# Reshaping a minibinder against an insect B1-like protein

Our target was a B1-like protein from Ditrysia, the group that includes most moths and butterflies.

Target sequence: MKTFLFLVFVMAVAGQAVEAHNVHLSQAQKEKAQQYTVECQKETGVKPELLLEAKQGKLSDDDALKKFTLCFFKKSGIVDGEGKLNVETALSKLPEGVDKADAKKLLEECRKKTGKDAADTAFAILKCYSQGTKTHVLF

The site was a largely helical pocket lined by the target's Phe68, Phe72, Phe73, Leu126 and Tyr129. Beside it lay a hydrophobic patch at Leu51 and Leu52, bordered by charged side chains. All structures and outcomes here came from computation, not from experiment.

We began with this 69-residue minibinder: NQLQQKLQKILKKIRLIREAAEDMAHEAGHHGGFFGWFKATIAPVVIPQLVKEVEKDLEELEEELEELQ

In silico complex, binder last:
Amino acid sequence: MKTFLFLVFVMAVAGQAVEAHNVHLSQAQKEKAQQYTVECQKETGVKPELLLEAKQGKLSDDDALKKFTLCFFKKSGIVDGEGKLNVETALSKLPEGVDKADAKKLLEECRKKTGKDAADTAFAILKCYSQGTKTHVLF
Amino acid sequence: NQLQQKLQKILKKIRLIREAAEDMAHEAGHHGGFFGWFKATIAPVVIPQLVKEVEKDLEELEEELEELQ
Repeated sequence: MKTFLFLVFVMAVAGQAVEAHNVHLSQAQKEKAQQYTVECQKETGVKPELLLEAKQGKLSDDDALKKFTLCFFKKSGIVDGEGKLNVETALSKLPEGVDKADAKKLLEECRKKTGKDAADTAFAILKCYSQGTKTHVLF
Repeated sequence: NQLQQKLQKILKKIRLIREAAEDMAHEAGHHGGFFGWFKATIAPVVIPQLVKEVEKDLEELEEELEELQ
């Protein structure tokens, strides 16, 4: 019973895995980002469930998630130690095919967001951009 | 009732894994700037972690069901 249920679950999850060929991240970019994710999970203790919810746009008001966001953005160079967004650095990390003019406008708007501390500021920027890109995707 | 709560937690984790895998396929056609970079790397790291948690939860549930026999 247990082994069969596990095998069925694993096969179903594995069958859903898809290479993101339209996201033109180099192998080096993928490895660095995955390293940052692992390091920041260890540093903050954020629950894996919250990270997947955040990926889907469900941004829980959780201190560990906010600290993860700051940690990841700092390691990637997108924000400074105060959580302030560097728009040009963020633009340089865009995959090919993204309209940089539209992305720049949204990032300039979102960089104005502030919170009570650096983690809250980084999280507010994440929330702002996540909401703005949903609007563009609908077109 | 305790078993129902455990089952609901397992089902939530499975739903999150399925949705993350579907979002990876969808994001391949639509990608929103620097958040796309951030989002594209979370699922490959986190999905294996959640799969291991579901496996553990199912083992615990099976043990509890055997105790009811």

Its second helix reached into the pocket, while its first, joined to it by a loop, lay along the patch. Each mutant was built on the best design so far, the incumbent, and compared with it. Swaps always refer to the binder.

## The pocket entrance and the connecting loop

The first mutant combined H31M, F34I and E55Y. The binder's His31 rested on target Pro95, its Phe34 lay among target Ile78, Ala90, Leu94, Leu107 and Tyr129, and its Glu55 had no lasting partner. The substitutions were predicted to be neutral for affinity. The smaller Ile34 lost target Ile78 and Leu107, and Met31 only grazed the proline, but new packing farther along the second helix may have compensated.

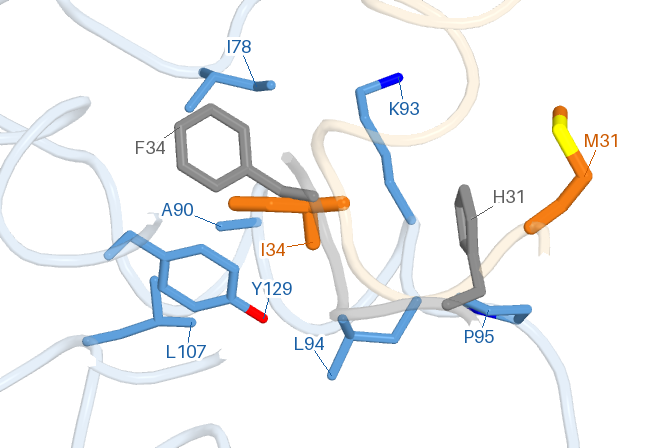
F34I and H31M near target Ile78, Leu94, Pro95 and Tyr129, with old side chains gray, new ones orange and target residues blue. Each close-up shows one of several predicted models, with close polar atoms joined by dashes; the text goes by what most predictions agree on, which may be fewer bonds.

Next came K12H, A28P and T41G. The binder's Lys12 formed a salt bridge with target Glu53, its Ala28 brushed target Ala20, and its Thr41 leaned on target Ala33. The modelled complex seemed more tightly bound, and this became the incumbent. His12 hardly reached the glutamate, but the backbones of Pro28 and Gly41 hydrogen-bonded to target His24 and Thr37, respectively. Losing the threonine side chain perhaps let the helix approach more closely, though that swap was not tested alone.

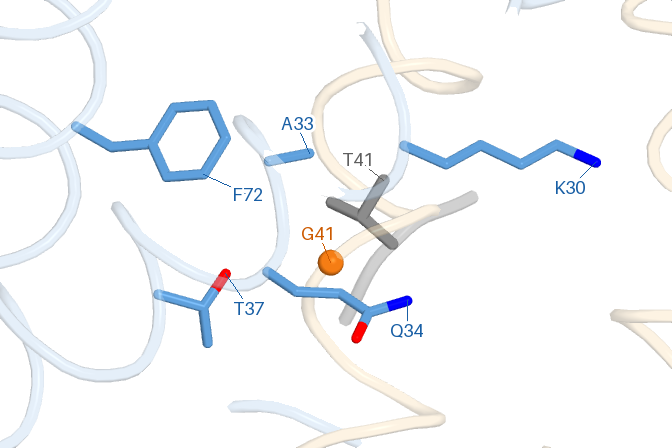
T41G beside target Ala33, Gln34 and Thr37.

P44I replaced a second-helix proline that lay against target Gln34. The predicted interaction was undisturbed. Ile44 also reached target Lys30, but the binder shifted and its Trp37 lost target Leu25 and Ser76, so gains and losses may have cancelled.

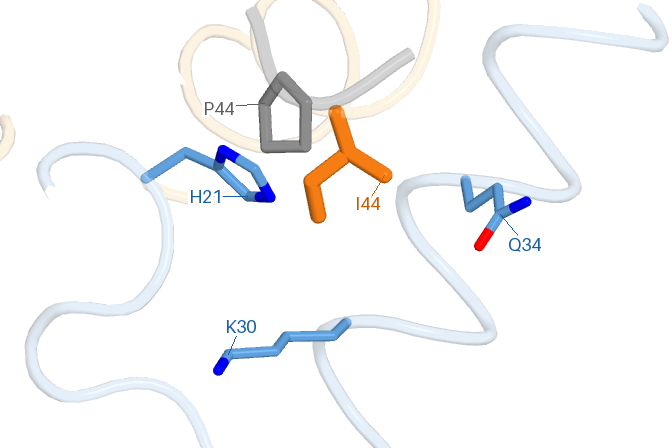
P44I near target His21, Lys30 and Gln34, with the old binder overlaid on the new pose.

P28A undid the loop proline that engaged target His24. Its computed effect was to leave binding as it was. The pose moved and Ala28 found no stable partner, suggesting that the earlier gain owed more to position 12 or 41. The incumbent kept its proline.

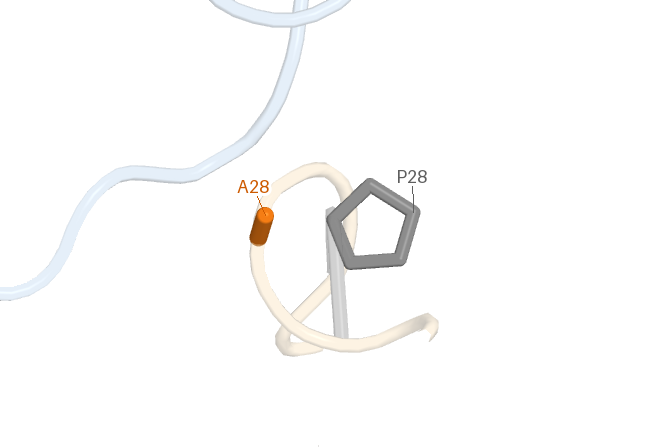
P28A, with the old binder overlaid on the new pose and no target residue near enough to draw.

## The leucine patch and the pocket rim

L16Y and I42L changed both helices where they met target Leu52. The binder's Leu16 also touched target Glu49 and Glu53, and its Ile42 touched target Leu51 and Lys55. The substitutions sharply reduced predicted affinity. No reliable pose emerged, so contacts could not explain the loss, though a bulky ring or altered branching might have fitted the patch poorly.

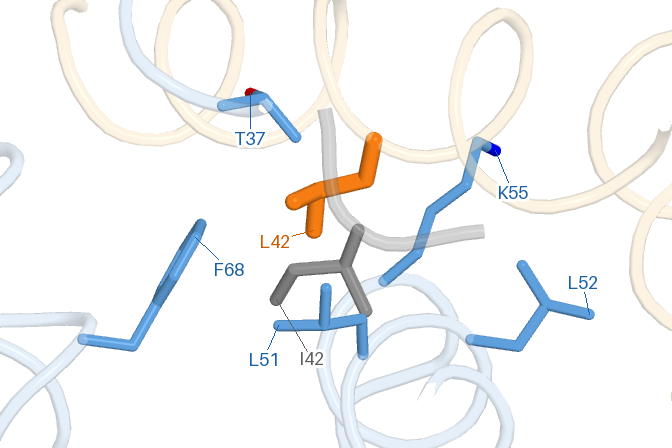
I42L among target Leu51, Leu52, Lys55 and Phe68.

G36A added a methyl group where the second helix skimmed target Leu25. The modelled complex seemed just as tightly bound. Ala36 still only skimmed that leucine, apparently burying little extra surface, while the binder's Phe34 lost target Ala90.

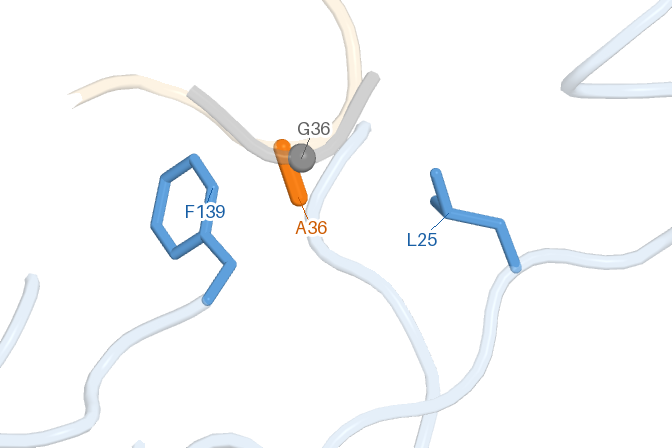
G36A near target Leu25 and Phe139.

W37I and G41Q came together. The binder's Trp37 spread across target Leu25, Phe72, Ser76, Ile78 and Lys93, and its Gly41 made the backbone bond to target Thr37. The interaction was predicted to be undisturbed. In a shifted pose, Ile37 kept only target Leu25, while Gln41 met target Lys30 and Ala33 and hydrogen-bonded to Gln34. Either glutamine compensated, or the tryptophan contributed less than its size suggested.

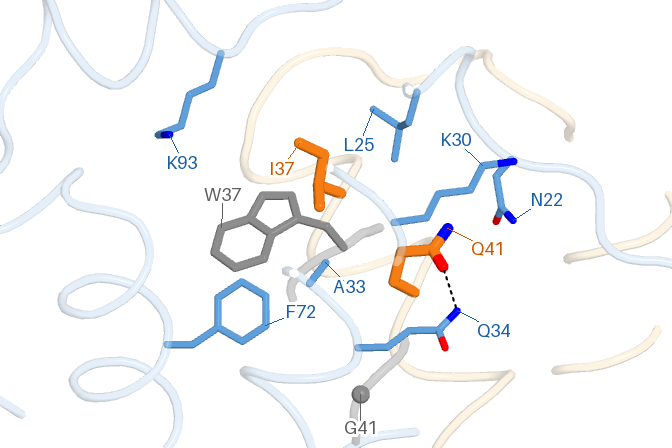
W37I and G41Q with target Leu25, Lys30, Gln34 and Phe72.

E19P and E53R removed two binder glutamates, the first just reaching target Gln56 and the second close to the like charge of target Glu49. The pair left computed binding as it was. Pro19 remained peripheral and Arg53 found no regular partner, so any repulsion relieved was probably minor.

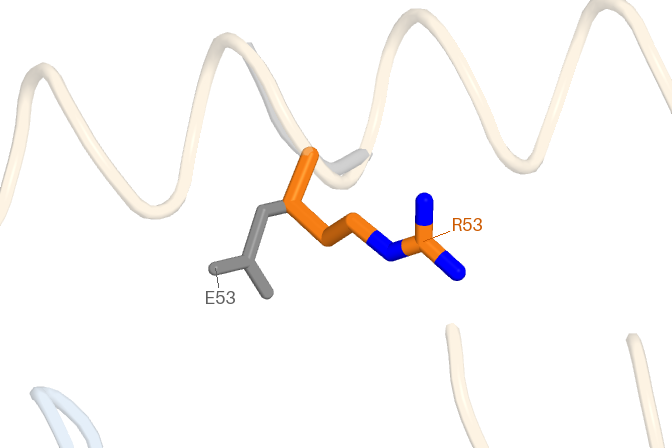
E53R, with the old binder overlaid on the new pose and no target residue within drawing range.

Then came L16K, W37I and I42V, at the two binder residues covering target Leu52 and the tryptophan beside target Phe72. These substitutions reduced predicted affinity. Lys16 retained only target Glu53, Ile37 held target Phe72 and Lys93, and Val42 kept its predecessor's partners. Since W37I had been tolerated in other company, thinner hydrophobic cover on the leucine patch was a plausible cause.

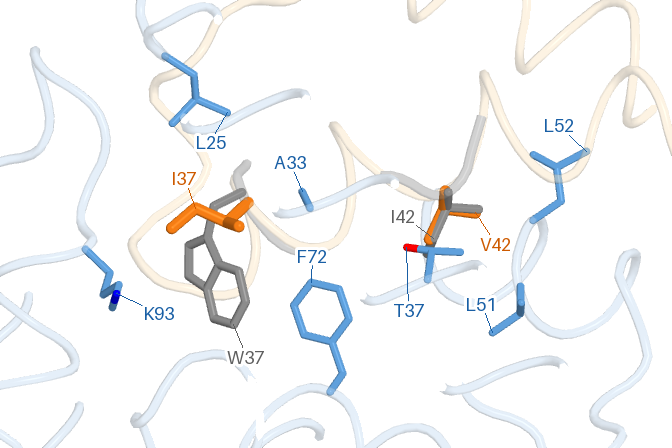
W37I and I42V with target Leu51, Leu52, Phe72 and Lys93.

R15K, P28A and G41V changed an arginine without a steady partner and the residues bonded to target His24 and Thr37. The modelled complex seemed more loosely bound. Both bonds disappeared, Val41 pressed against target Ala33 and Gln34, and the shifted binder's Phe38 lost target Phe68 and Phe72. P28A alone had been neutral and glutamine had been tolerated at 41, so valine's branching next to the backbone was the likeliest problem.

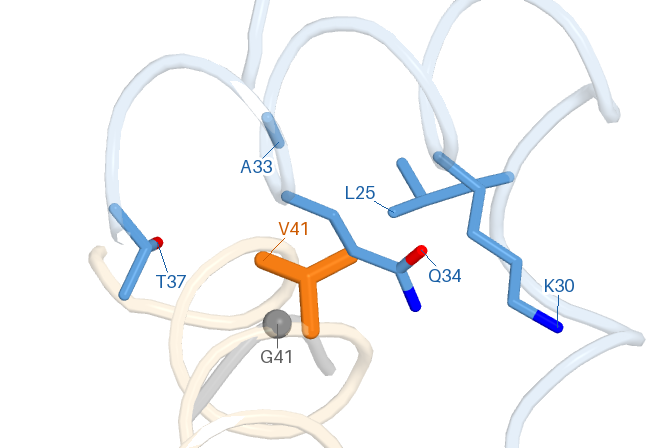
G41V near target Ala33, Gln34 and Thr37, with the old binder overlaid on the new pose.

## The pocket walls

G32Q and F35L altered a loop glycine that grazed target Thr133 and a second-helix phenylalanine resting on target Leu126. Their predicted effect was to strengthen binding, and both entered the incumbent. Gln32 only brushed target Leu138, while Leu35 settled against target Tyr129 and Ser130. The binder's Trp37 gained a hydrogen bond to target Ser76, and its Phe38 reached target Thr69. The smaller leucine may have let the helix seat better.

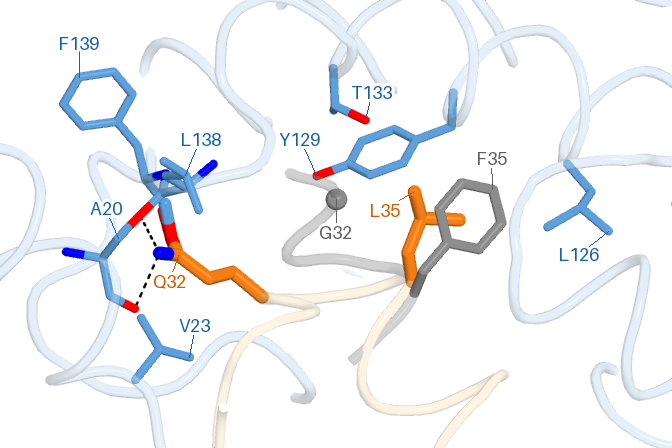
F35L and G32Q near target Leu126, Tyr129, Thr133 and Leu138.

W37E put an acid in place of the tryptophan, which by then touched target Gln29, Lys32, Ala33, Tyr36, Phe72, Ser76 and Lys93. The substitution enhanced predicted affinity and was carried forward. Glu37 preserved the packing with target Phe72 and the hydrogen bond to Ser76, and added a salt bridge to Lys93. A carboxylate apparently suited this polar edge better than a large ring did.

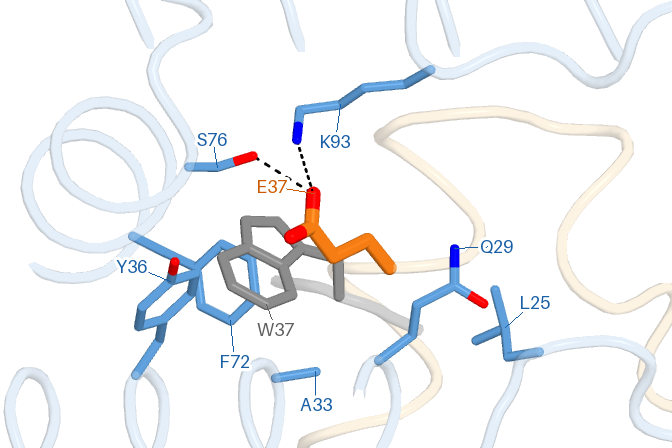
W37E beside target Phe72, Ser76 and Lys93.

I14T, A21I and E37M changed that glutamate along with first-helix residues touching target Val10 and Ala17. The modelled complex seemed just as tightly bound. Thr14 grazed target Met11, Ile21 met target Gly15, and Met37 lay against target Lys32, Ala33 and Tyr36. Flexible packing could perhaps stand in for the salt bridge, although the accompanying swaps blurred the comparison.

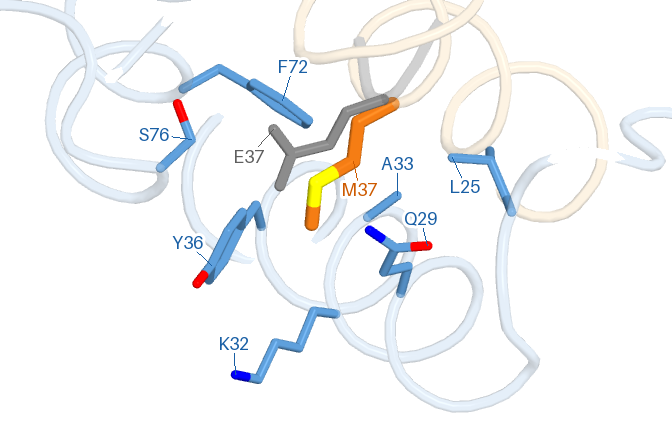
E37M among target Lys32, Ala33, Tyr36 and Ser76.

K13N and G33Y changed a first-helix lysine in faint contact with target Glu49 and a loop glycine skimming target Lys93 and Leu94. The predicted interaction was undermined. Tyr33 hydrogen-bonded to target His24 and lay against Leu94 and Pro95, but hydrogen bonds from binder Glu37 to target Ser76 and from binder Gln32 to target Tyr129 vanished. The loop may have needed glycine's small size or flexibility.

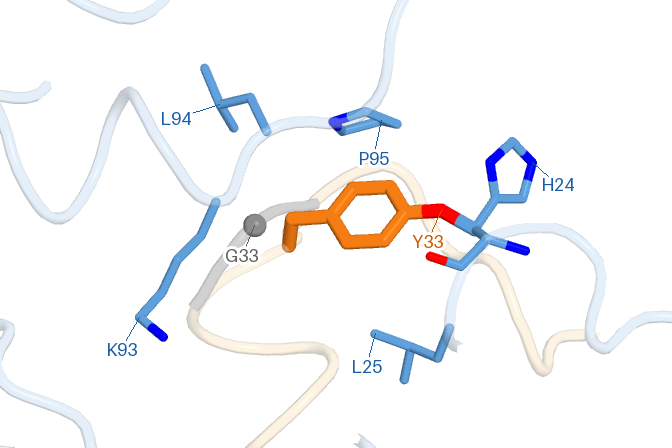
G33Y near target His24, Leu94 and Pro95.

## The flanks of the site

L16R, M24F and G41K replaced residues that contacted target Glu49, Ala17 and Thr37, respectively. Their computed effect was to weaken binding greatly. The binder could not be placed with confidence, leaving no contacts to interpret. Three larger side chains, two of them charged, may have been too much to accommodate.

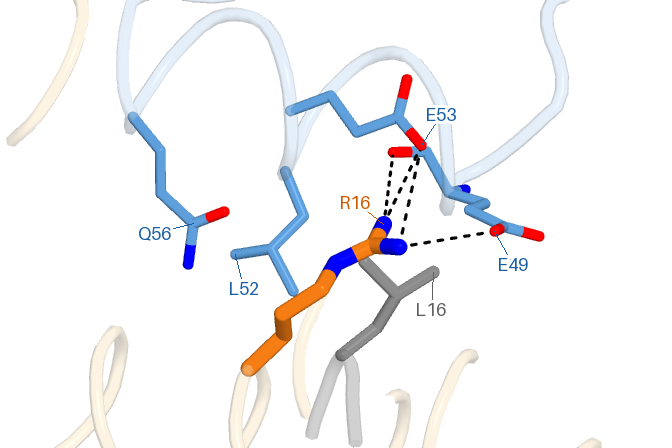
L16R near target Glu49, Leu52, Glu53 and Gln56.

M24V alone shortened the first-helix methionine lying on target Ala17. The substitution was neutral for predicted affinity. Val24 met target Ala20 instead, and elsewhere a salt bridge and some packing appeared as backbone hydrogen bonds were lost. Methionine itself seemed dispensable.

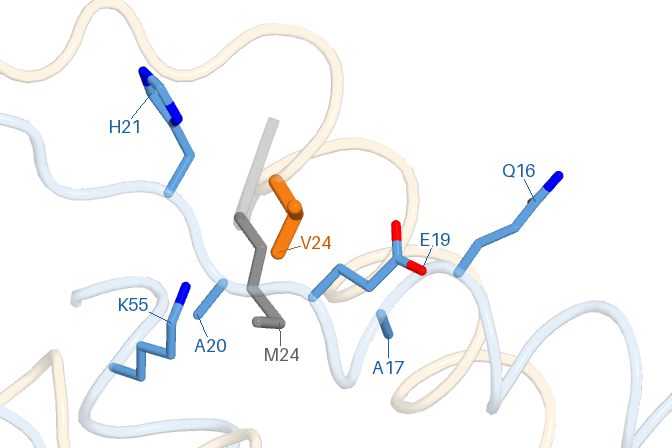
M24V beside target Ala17, Ala20 and His21.

V46A trimmed a second-helix valine nestled against target Pro48, Leu51 and Leu52. The modelled complex seemed more tightly bound, making this the incumbent. Ala46 gave up target Leu51, but the binder's Glu19, Phe38 and Ile47 gained packing with target Gln56, Thr69 and Leu52, respectively. Less bulk here probably let other side chains settle in.

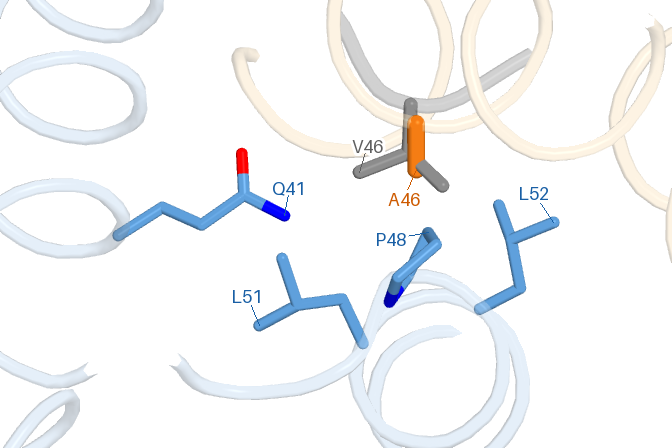
V46A against target Pro48, Leu51 and Leu52.

Q32G restored the loop glycine where glutamine now rested on target Phe139. The predicted interaction was undisturbed, so the incumbent stayed. Gly32 made a backbone-to-backbone hydrogen bond with target Leu138, while the binder's Glu19 let go of target Gln56. This hinted that F35L had mattered more in the earlier pair, though the surrounding sequence had since changed.

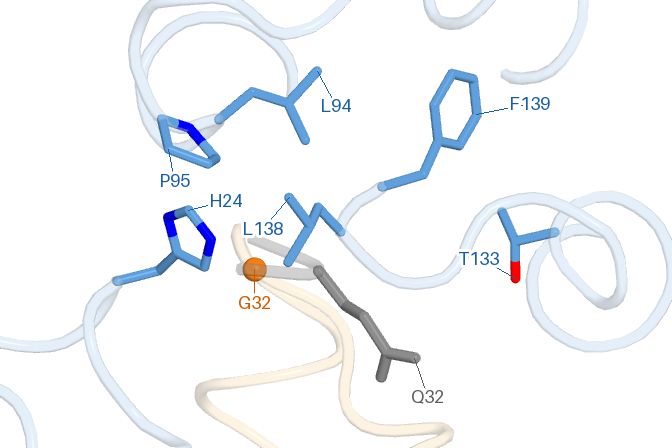
Q32G near target Thr133, Leu138 and Phe139.

## The interface as a whole

The best design carried K12H, A28P, G32Q, F35L, W37E, T41G and V46A, and was predicted to bind far better than the start.

Final sequence: NQLQQKLQKILHKIRLIREAAEDMAHEPGHHQGFLGEFKAGIAPVAIPQLVKEVEKDLEELEEELEELQ

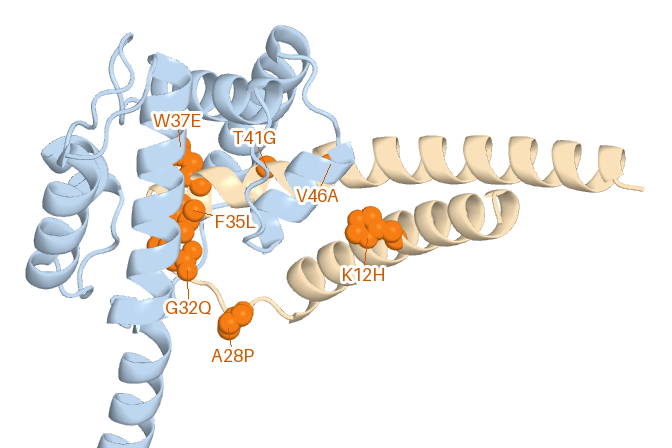
The final complex, with the target pale blue, the binder pale orange and side chains that differ from the start as orange spheres.

So what did this target want? The predictions favored a second helix that filled the pocket with hydrophobic side chains: Phe34, Leu35 and Phe38, the last of which was never varied. Binder Leu16 and Ile42 covered the target's leucine patch. At binder position 37, glutamate facing target Ser76 and Lys93 was preferred to tryptophan, though a mutant carrying methionine did about as well. Small residues were favored where the helix passed close to the target, with alanine at 46 and, less certainly, glycine at 41.

The predictions disfavored mutants that replaced binder Leu16 with a charged or aromatic residue, altered Ile42, put valine or lysine at 41, or put tyrosine at 33. Each of those swaps came with others, so these cautions remained inferences. Overall, the models favored side chains that let the helix sit well, even when those side chains touched less of the target themselves.